The target is the bacterial transcriptional regulatory protein DegU.

Target sequence: MNRIRVLIADDHQILAEGVRGLLEAEFEVIGVVADGRELVAAAKRLLPAVIVADVTMPLLNGIEAAVQLRDAGVTAKVVFLTMHRDVAYARRALDAGASGYVLKHSVTSELLTAIREALCGQTYISPIIAGELFQSYRDGDASSSGSPQRLTARQREVSPFL

Starting binder: SELDYLLEELKREFPEHKKVVEQFEKEIRKISGEYSEETLKKLIEIFKKALKEGKNLKLLVGSLEKSEYDSAEELIENFEKILNQ

Computed backbone of the complex, before any changes:
Amino acid sequence: MNRIRVLIADDHQILAEGVRGLLEAEFEVIGVVADGRELVAAAKRLLPAVIVADVTMPLLNGIEAAVQLRDAGVTAKVVFLTMHRDVAYARRALDAGASGYVLKHSVTSELLTAIREALCGQTYISPIIAGELFQSYRDGDASSSGSPQRLTARQREVSPFL
Amino acid sequence: SELDYLLEELKREFPEHKKVVEQFEKEIRKISGEYSEETLKKLIEIFKKALKEGKNLKLLVGSLEKSEYDSAEELIENFEKILNQ
Repeated sequence: MNRIRVLIADDHQILAEGVRGLLEAEFEVIGVVADGRELVAAAKRLLPAVIVADVTMPLLNGIEAAVQLRDAGVTAKVVFLTMHRDVAYARRALDAGASGYVLKHSVTSELLTAIREALCGQTYISPIIAGELFQSYRDGDASSSGSPQRLTARQREVSPFL
Repeated sequence: SELDYLLEELKREFPEHKKVVEQFEKEIRKISGEYSEETLKKLIEIFKKALKEGKNLKLLVGSLEKSEYDSAEELIENFEKILNQ
């Protein structure tokens, strides 16, 4: 039975080696590339089932690379592994068609799950940012005619726990 | 310095992990101006536990390559999280 083929894209060489070691317990890591242009070229050539990519990489960032791969008809599932907790990055990654957005400090607990869920057609988002991401979609819908003044930390403290 | 002494002790105690210990030393030196000696010693202590277990070494070192933590406490907590997962 053939193992699922994974391509890793990250310019942090030590971290990429650690990620390879983590994934090789369950998956076949067929390559490691260090920038977004190499990611696009390698994904077209190797046809991985899953790409694990950093958002921030030289030459072509991971989100731009994912858009190029989608436009080229490459069907690999893209799971981002990144330091960026910013909801704007997560939103852009999902708009580019990503199937996962995992924070690097949660790699040992979340990455394997994110890959498995991506392969099942699901989208995995690290819980730390998932709430803010859903709120950003609500604010976009709810604020179309609203005042720029917003309720602050007091609104979050309506619930009586400390 | 005491940090130099501690890092040399790691290399001597764990010769089988020499390459990854040298990578760790390099990353510690990169952040040494941003954090107190106490914080750096704590990271060394945590990494020493990982060396004894032979587990998650490159993930720990890699987490320091481009760290963007709000505090020393957050840095230490995330470092410990990687060790204990």

All structures and binding effects here are computed rather than measured, and they may be mistaken.

The starting binder is the first incumbent, or best design so far. Its Ile82, in helix 5, rests on target His105, and its terminal Gln85 on target Thr108 and Ser109. True or false: Ile82Val with Gln85Tyr changes binding very little.

Prediction: False; binding deteriorates. The mutant has no reliable pose, and the two replacements' effects cannot be separated.

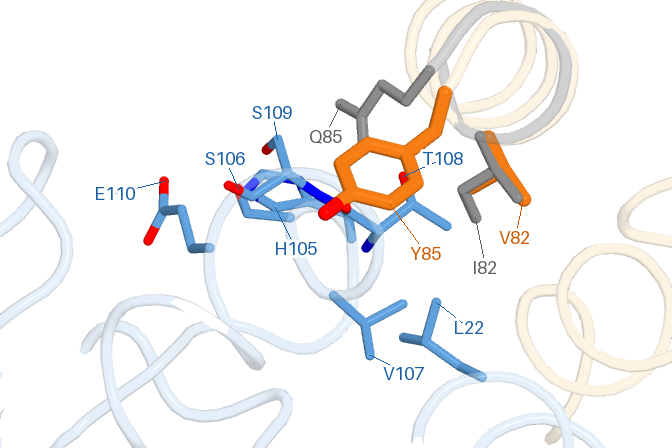
Ile82Val and Gln85Tyr overlaid on the earlier pose near target His105, Thr108 and Ser109, with old side chains gray, new ones orange and target residues blue. Only one of the repeated predictions is pictured each time, with dashes for its possible hydrogen bonds; the text goes by what most predictions agree on, which may be fewer bonds.

Binder Glu74, in helix 5, forms a salt bridge with target Arg85. Hypothetically, would Glu74Arg make binding worse or better?

Prediction: Worse. No dependable pose emerges, probably because an attraction gives way to repulsion between two arginines.

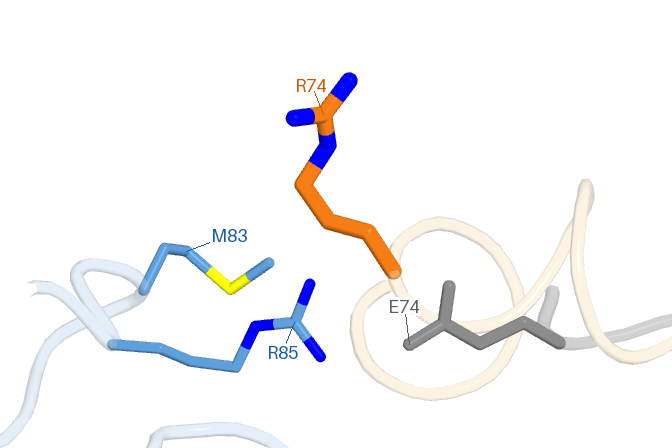
Glu74Arg overlaid on the earlier pose, with target Met83 and Arg85.

Binder Gln23, in helix 2, touches target Ile14. Binder Glu65, in helix 4, contacts target His12 and Ile14 and hydrogen-bonds to the backbone of Leu15. What's the likely effect of Gln23Asn with Glu65Arg?

Prediction: Likely a loss in binding, with the binder's placement left uncertain. Arginine cannot accept a backbone hydrogen bond through its side chain as glutamate can, though the shorter residue at 23 may also contribute.

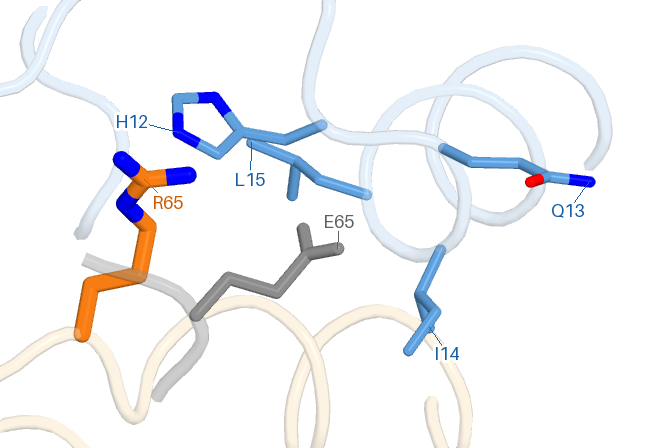
Glu65Arg overlaid on the earlier pose, with target His12, Gln13, Ile14 and Leu15.

Binder Lys66, in helix 4, lies against target His12. Does Lys66Met reduce the binder's hold?

Prediction: No, the hold becomes firmer. Methionine keeps target His12 and also reaches Met83 and Lys104. A flexible, uncharged chain probably suits this spot, packing without bringing a positive charge near the target's lysine. This mutant becomes the incumbent.

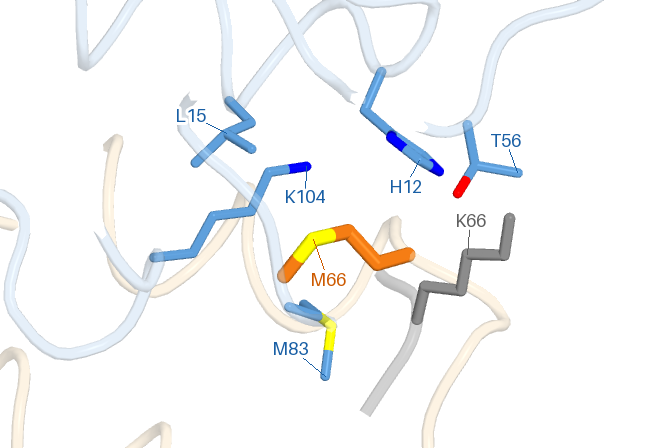
Lys66Met, with target His12, Met83 and Lys104.

Binder Asn56, in a loop, grazes target Thr108, while binder Met66 contacts target His12, Met83 and Lys104. Is it correct that Asn56Leu with Met66Leu outperforms the incumbent?

Prediction: Incorrect; it underperforms badly and finds no convincing pose. Branched leucine may lack methionine's reach, but losing the polar asparagine could matter as much.

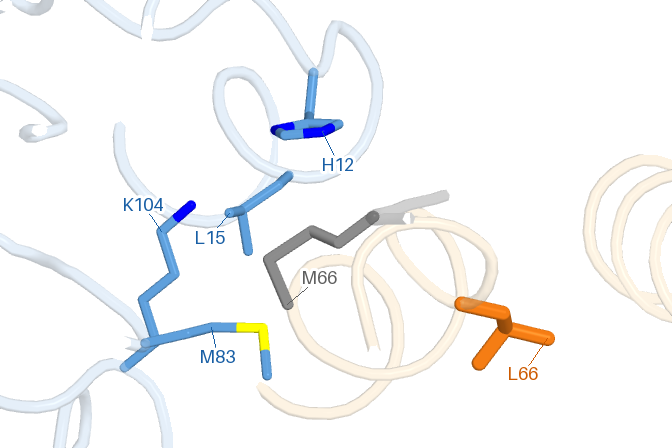
Met66Leu overlaid on the earlier pose, with target His12, Leu15, Met83 and Lys104.

Binder Gln23 now only brushes target Ile14 and Glu17, and binder Glu68, in a loop, sits near the like charge of target Asp54. Would Gln23Ile with Glu68Ser be worth keeping?

Prediction: No, binding declines. The isoleucine packs against target Ile14, the serine makes no lasting contact, and binder Lys81 gains packing and a hydrogen bond with target Ser106. These contacts do not explain the decline, and neither replacement can be singled out.

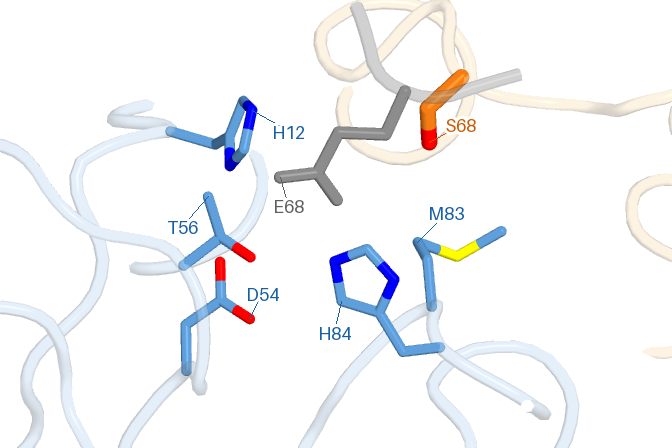
Glu68Ser, with target His12, Asp54 and Met83.

Binder Tyr69, in the same loop, leans on target Met83. True or false: Tyr69His changes binding very little.

Prediction: True. Histidine has no stable target contact. Binder Lys81 stops packing on target His105 but hydrogen-bonds to Ser106, and binder Asn78 hydrogen-bonds to target His105. The tyrosine's contact seems dispensable, or is offset by these gains. The incumbent stays.

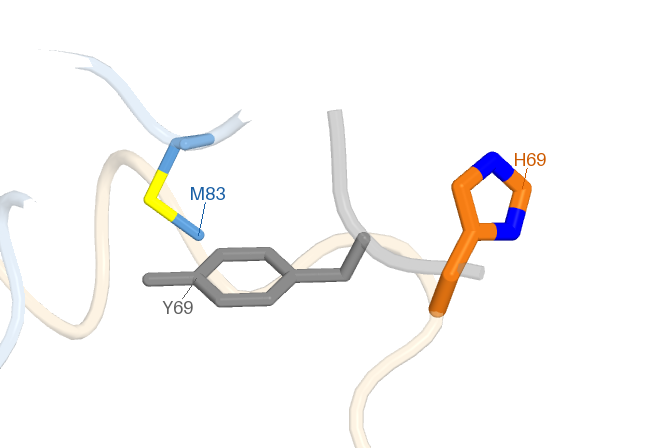
Tyr69His, with target Met83.

Binder Leu59, in helix 4, nestles against target Gly18, Val19 and Val107. Would Leu59Lys make binding worse or better?

Prediction: Much worse, with no credible pose. Glycine and two valines offer a nonpolar surface, where a buried lysine would presumably give up its water without gaining a charge partner.

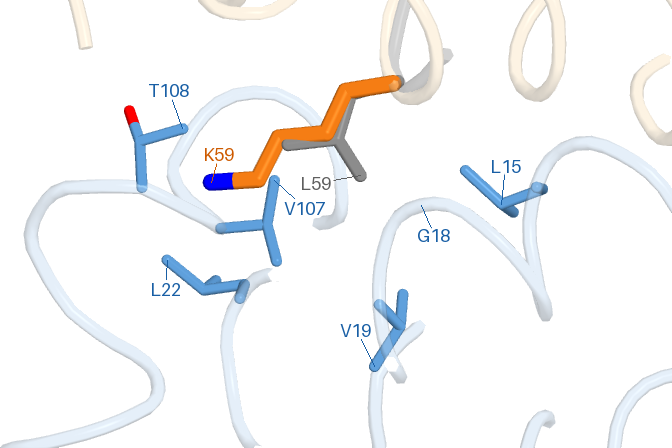
Leu59Lys overlaid on the earlier pose, with target Gly18, Val19 and Val107.

In the incumbent, binder Glu65 contacts target His12, Gln13 and Ile14 and hydrogen-bonds to the backbone of Gln13, Ile14 and Leu15. What's the likely effect of Glu65Met?

Prediction: Likely a loss in binding. Methionine touches only target His12, although binder Lys58 gains packing on target Ile14 and binder Asp70 a salt bridge with target Arg85. Backbone NH groups at the start of a helix welcome a carboxylate, and methionine is probably a poor substitute.

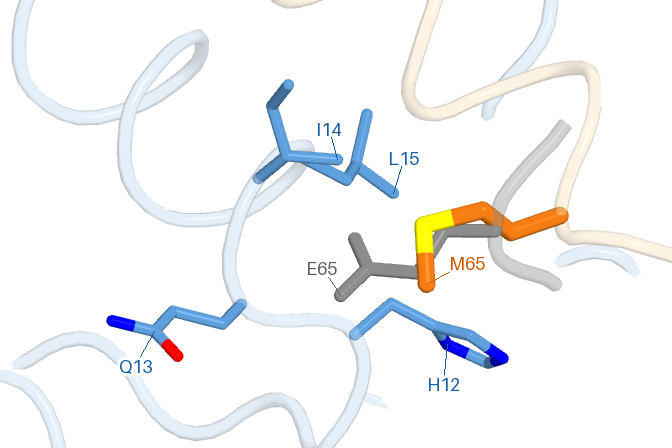
Glu65Met, with target His12, Gln13, Ile14 and Leu15.

Binder Ser63, in helix 4, makes glancing contact with target Leu15. Does Ser63Asp loosen the binder's hold?

Prediction: Yes, the hold is greatly reduced, and no trustworthy pose remains. A larger, charged group may be hard to accommodate beside the target's leucine.

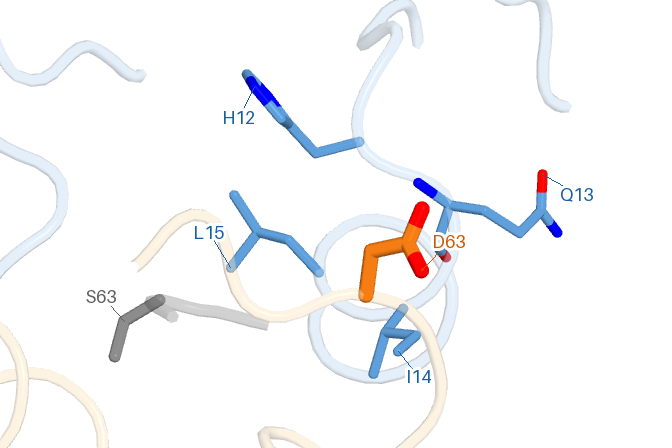
Ser63Asp overlaid on the earlier pose, with target His12, Ile14 and Leu15.

In helix 5, binder Lys81 packs against and hydrogen-bonds to target His105, while binder Ile82 skims target Lys104, His105 and Thr108. Is it correct that Lys81Tyr with Ile82Ala outperforms the incumbent?

Prediction: Incorrect; it underperforms. Tyrosine rests on target His105 and Ser106 without the hydrogen bond, and alanine only grazes His105. The missing bond, the reduced bulk at 82, or both could be responsible.

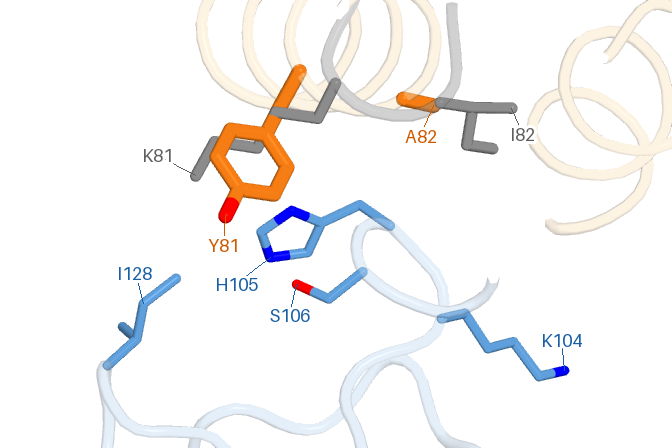
Lys81Tyr and Ile82Ala, with target Lys104, His105 and Ser106.

Binder Glu65 still lies along target His12 to Ile14, hydrogen-bonding to the backbone from Gln13 to Leu15. Would Glu65Asp be worth adopting?

Prediction: No, binding declines. Aspartate retains only the contact with target His12. It has the same charge but is one carbon shorter, which suggests that this pose needs glutamate's reach as well as its carboxylate.

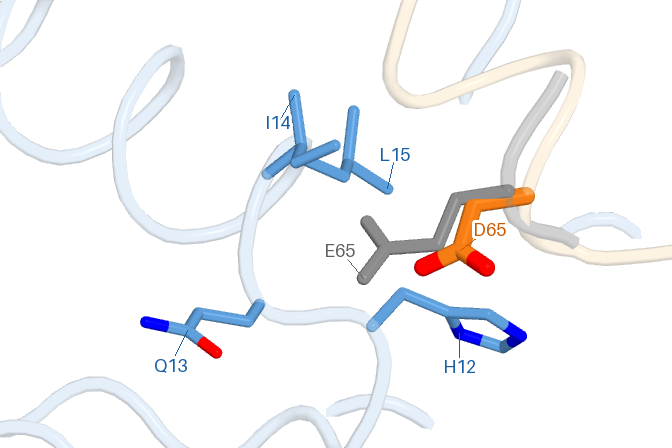
Glu65Asp, with target His12, Gln13, Ile14 and Leu15.

Binder Glu68 remains close to target Asp54, another acid. True or false: Glu68Met changes binding very little.

Prediction: False; binding improves. Methionine packs against target Met83, and the pose shifts. Binder Asn56 now hydrogen-bonds to the backbone of target Gly18, binder Tyr69 meets target His105, and binder Asp70 pairs with target Arg85. Binder Glu65 loses its packing on target His12 and its backbone bonds to Gln13 and Ile14.

Trading repulsion for nonpolar contact is a plausible cause. Serine also removed the charge but added no packing, although it was tested only alongside Gln23Ile. This mutant takes over as incumbent.

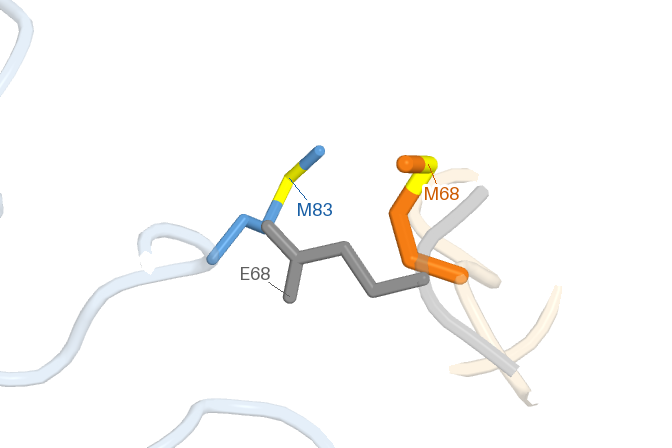
Glu68Met beside target Met83, with the old binder overlaid on the new pose.

In the shifted pose, binder Glu74 still forms its salt bridge with target Arg85. Would Glu74Arg make this incumbent's binding worse or better?

Prediction: Much worse, again without a reliable pose. The same charge reversal has now hurt in two settings, consistent with repulsion from the target's arginine.

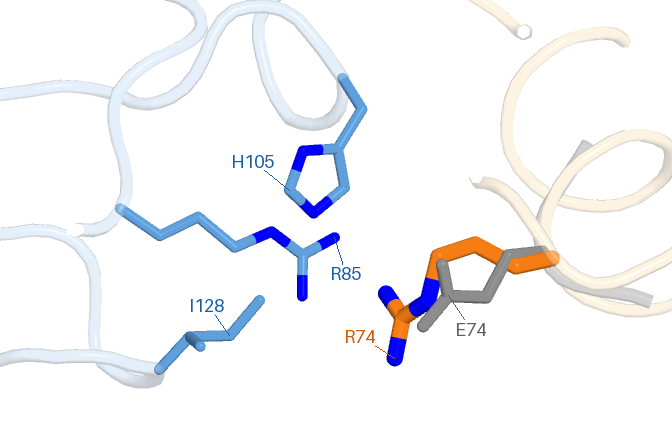
Glu74Arg overlaid on the earlier pose, with target Arg85, His105 and Ile128.

Binder Lys58, in helix 4, now lightly touches target Ile14, Glu17 and Gly18. Binder Asn78, in helix 5, is in equally faint contact with target His105 and Thr108. What's the likely effect of Lys58Ala with Asn78Leu?

Prediction: Likely a large gain in binding. Alanine packs against target Glu17, while leucine just brushes Thr108. Binder Met68 moves from target Met83 to Leu15 and Val107, and binder Asp70 adds a hydrogen bond to target His105. Binder Tyr69 leaves that histidine, and binder Glu74 loses its salt bridge, so the bridge itself appears expendable.

Smaller or less polar side chains may let the surfaces settle together, but neither replacement can claim the credit alone. Both are carried forward in the new incumbent.

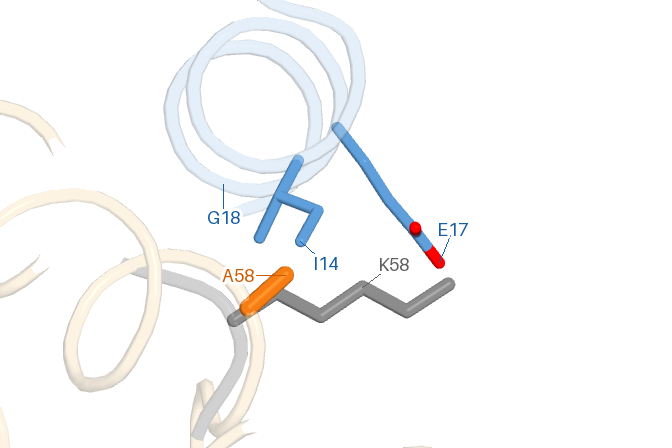
Lys58Ala, with target Ile14, Glu17 and Gly18.

Binder Leu59 now rests on target Gly18 and Leu22, and binder Gln85 also touches that leucine. Does Leu59Ala with Gln85Ala reduce the hold?

Prediction: Yes, the hold is sharply reduced, and the pose becomes uncertain. Both replacements strip away side chains that cover target Leu22. The earlier result with lysine points toward position 59, but this pair cannot establish its share.

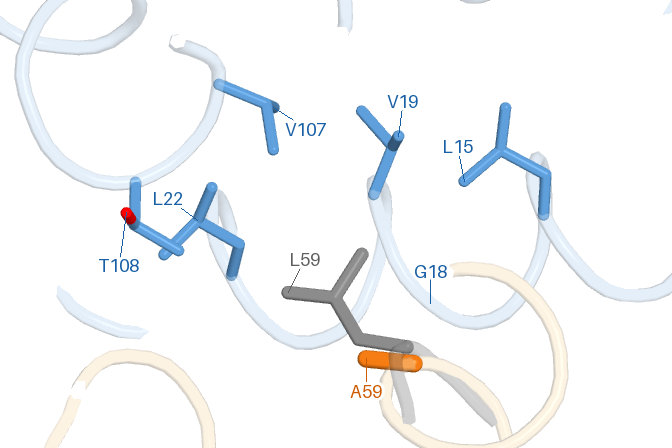
Leu59Ala overlaid on the earlier pose, with target Gly18, Val19 and Leu22.

Binder Leu78 sits at the edge of contact with target Thr108. Is it correct that Leu78Phe outperforms the incumbent?

Prediction: Incorrect; it falls far behind. Phenylalanine packs on target Thr108, binder Met66 regains target Met83 and Lys104, and binder Tyr69 hydrogen-bonds to the backbone of target His105. However, binder Leu59 loses target Leu22, and binder Met68 loses target Leu15 and Val107. The bulky ring may push the binder off these more valuable nonpolar contacts.

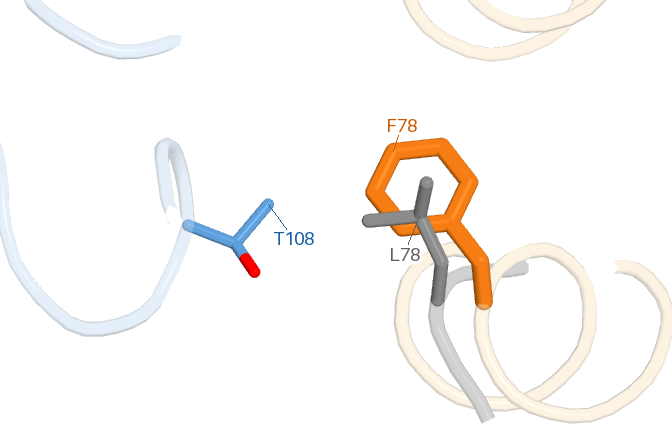
Leu78Phe, with target Thr108.

The best design overall carries Lys58Ala, Lys66Met, Glu68Met and Asn78Leu. It is predicted to bind far better than the starting binder, with a confidently modelled interface.

Final binder: SELDYLLEELKREFPEHKKVVEQFEKEIRKISGEYSEETLKKLIEIFKKALKEGKNLALLVGSLEMSMYDSAEELIELFEKILNQ

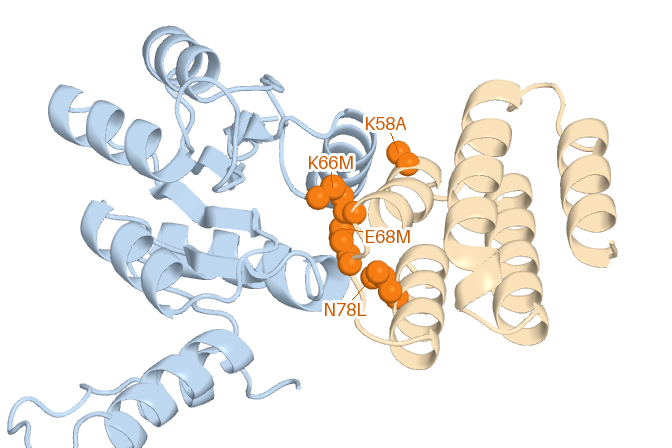
The whole final complex, with the target pale blue, the binder pale orange and side chains that differ from the start as orange spheres.

The predictions favor a binder that covers DegU's nonpolar surface with well-fitted, uncharged side chains. Binder Leu59 lies on target Gly18 and Leu22, Met66 on target His12 and Leu15, and Met68 on target Leu15, Lys104 and Val107. Around them, binder Gln23 and Val61 meet target Ile14, binder Lys81 and Ile82 meet target Thr108, and binder Gln85 meets target Leu22. A small alanine at binder position 58, against target Glu17, is favored together with leucine at 78.

Polar groups complete the modelled interface. Binder Asn56 hydrogen-bonds to the backbone of target Gly18, and the acidic binder Asp70 engages target Arg85 and His105. Glutamate was preferred to methionine or aspartate at binder position 65 in the earlier pose, though it is not among the final design's main contacts.

The predictions argue against lysine at binder position 59, aspartate at 63, an acid at 68 near target Asp54, arginine at 74 near target Arg85, and a bulky aromatic ring at 78.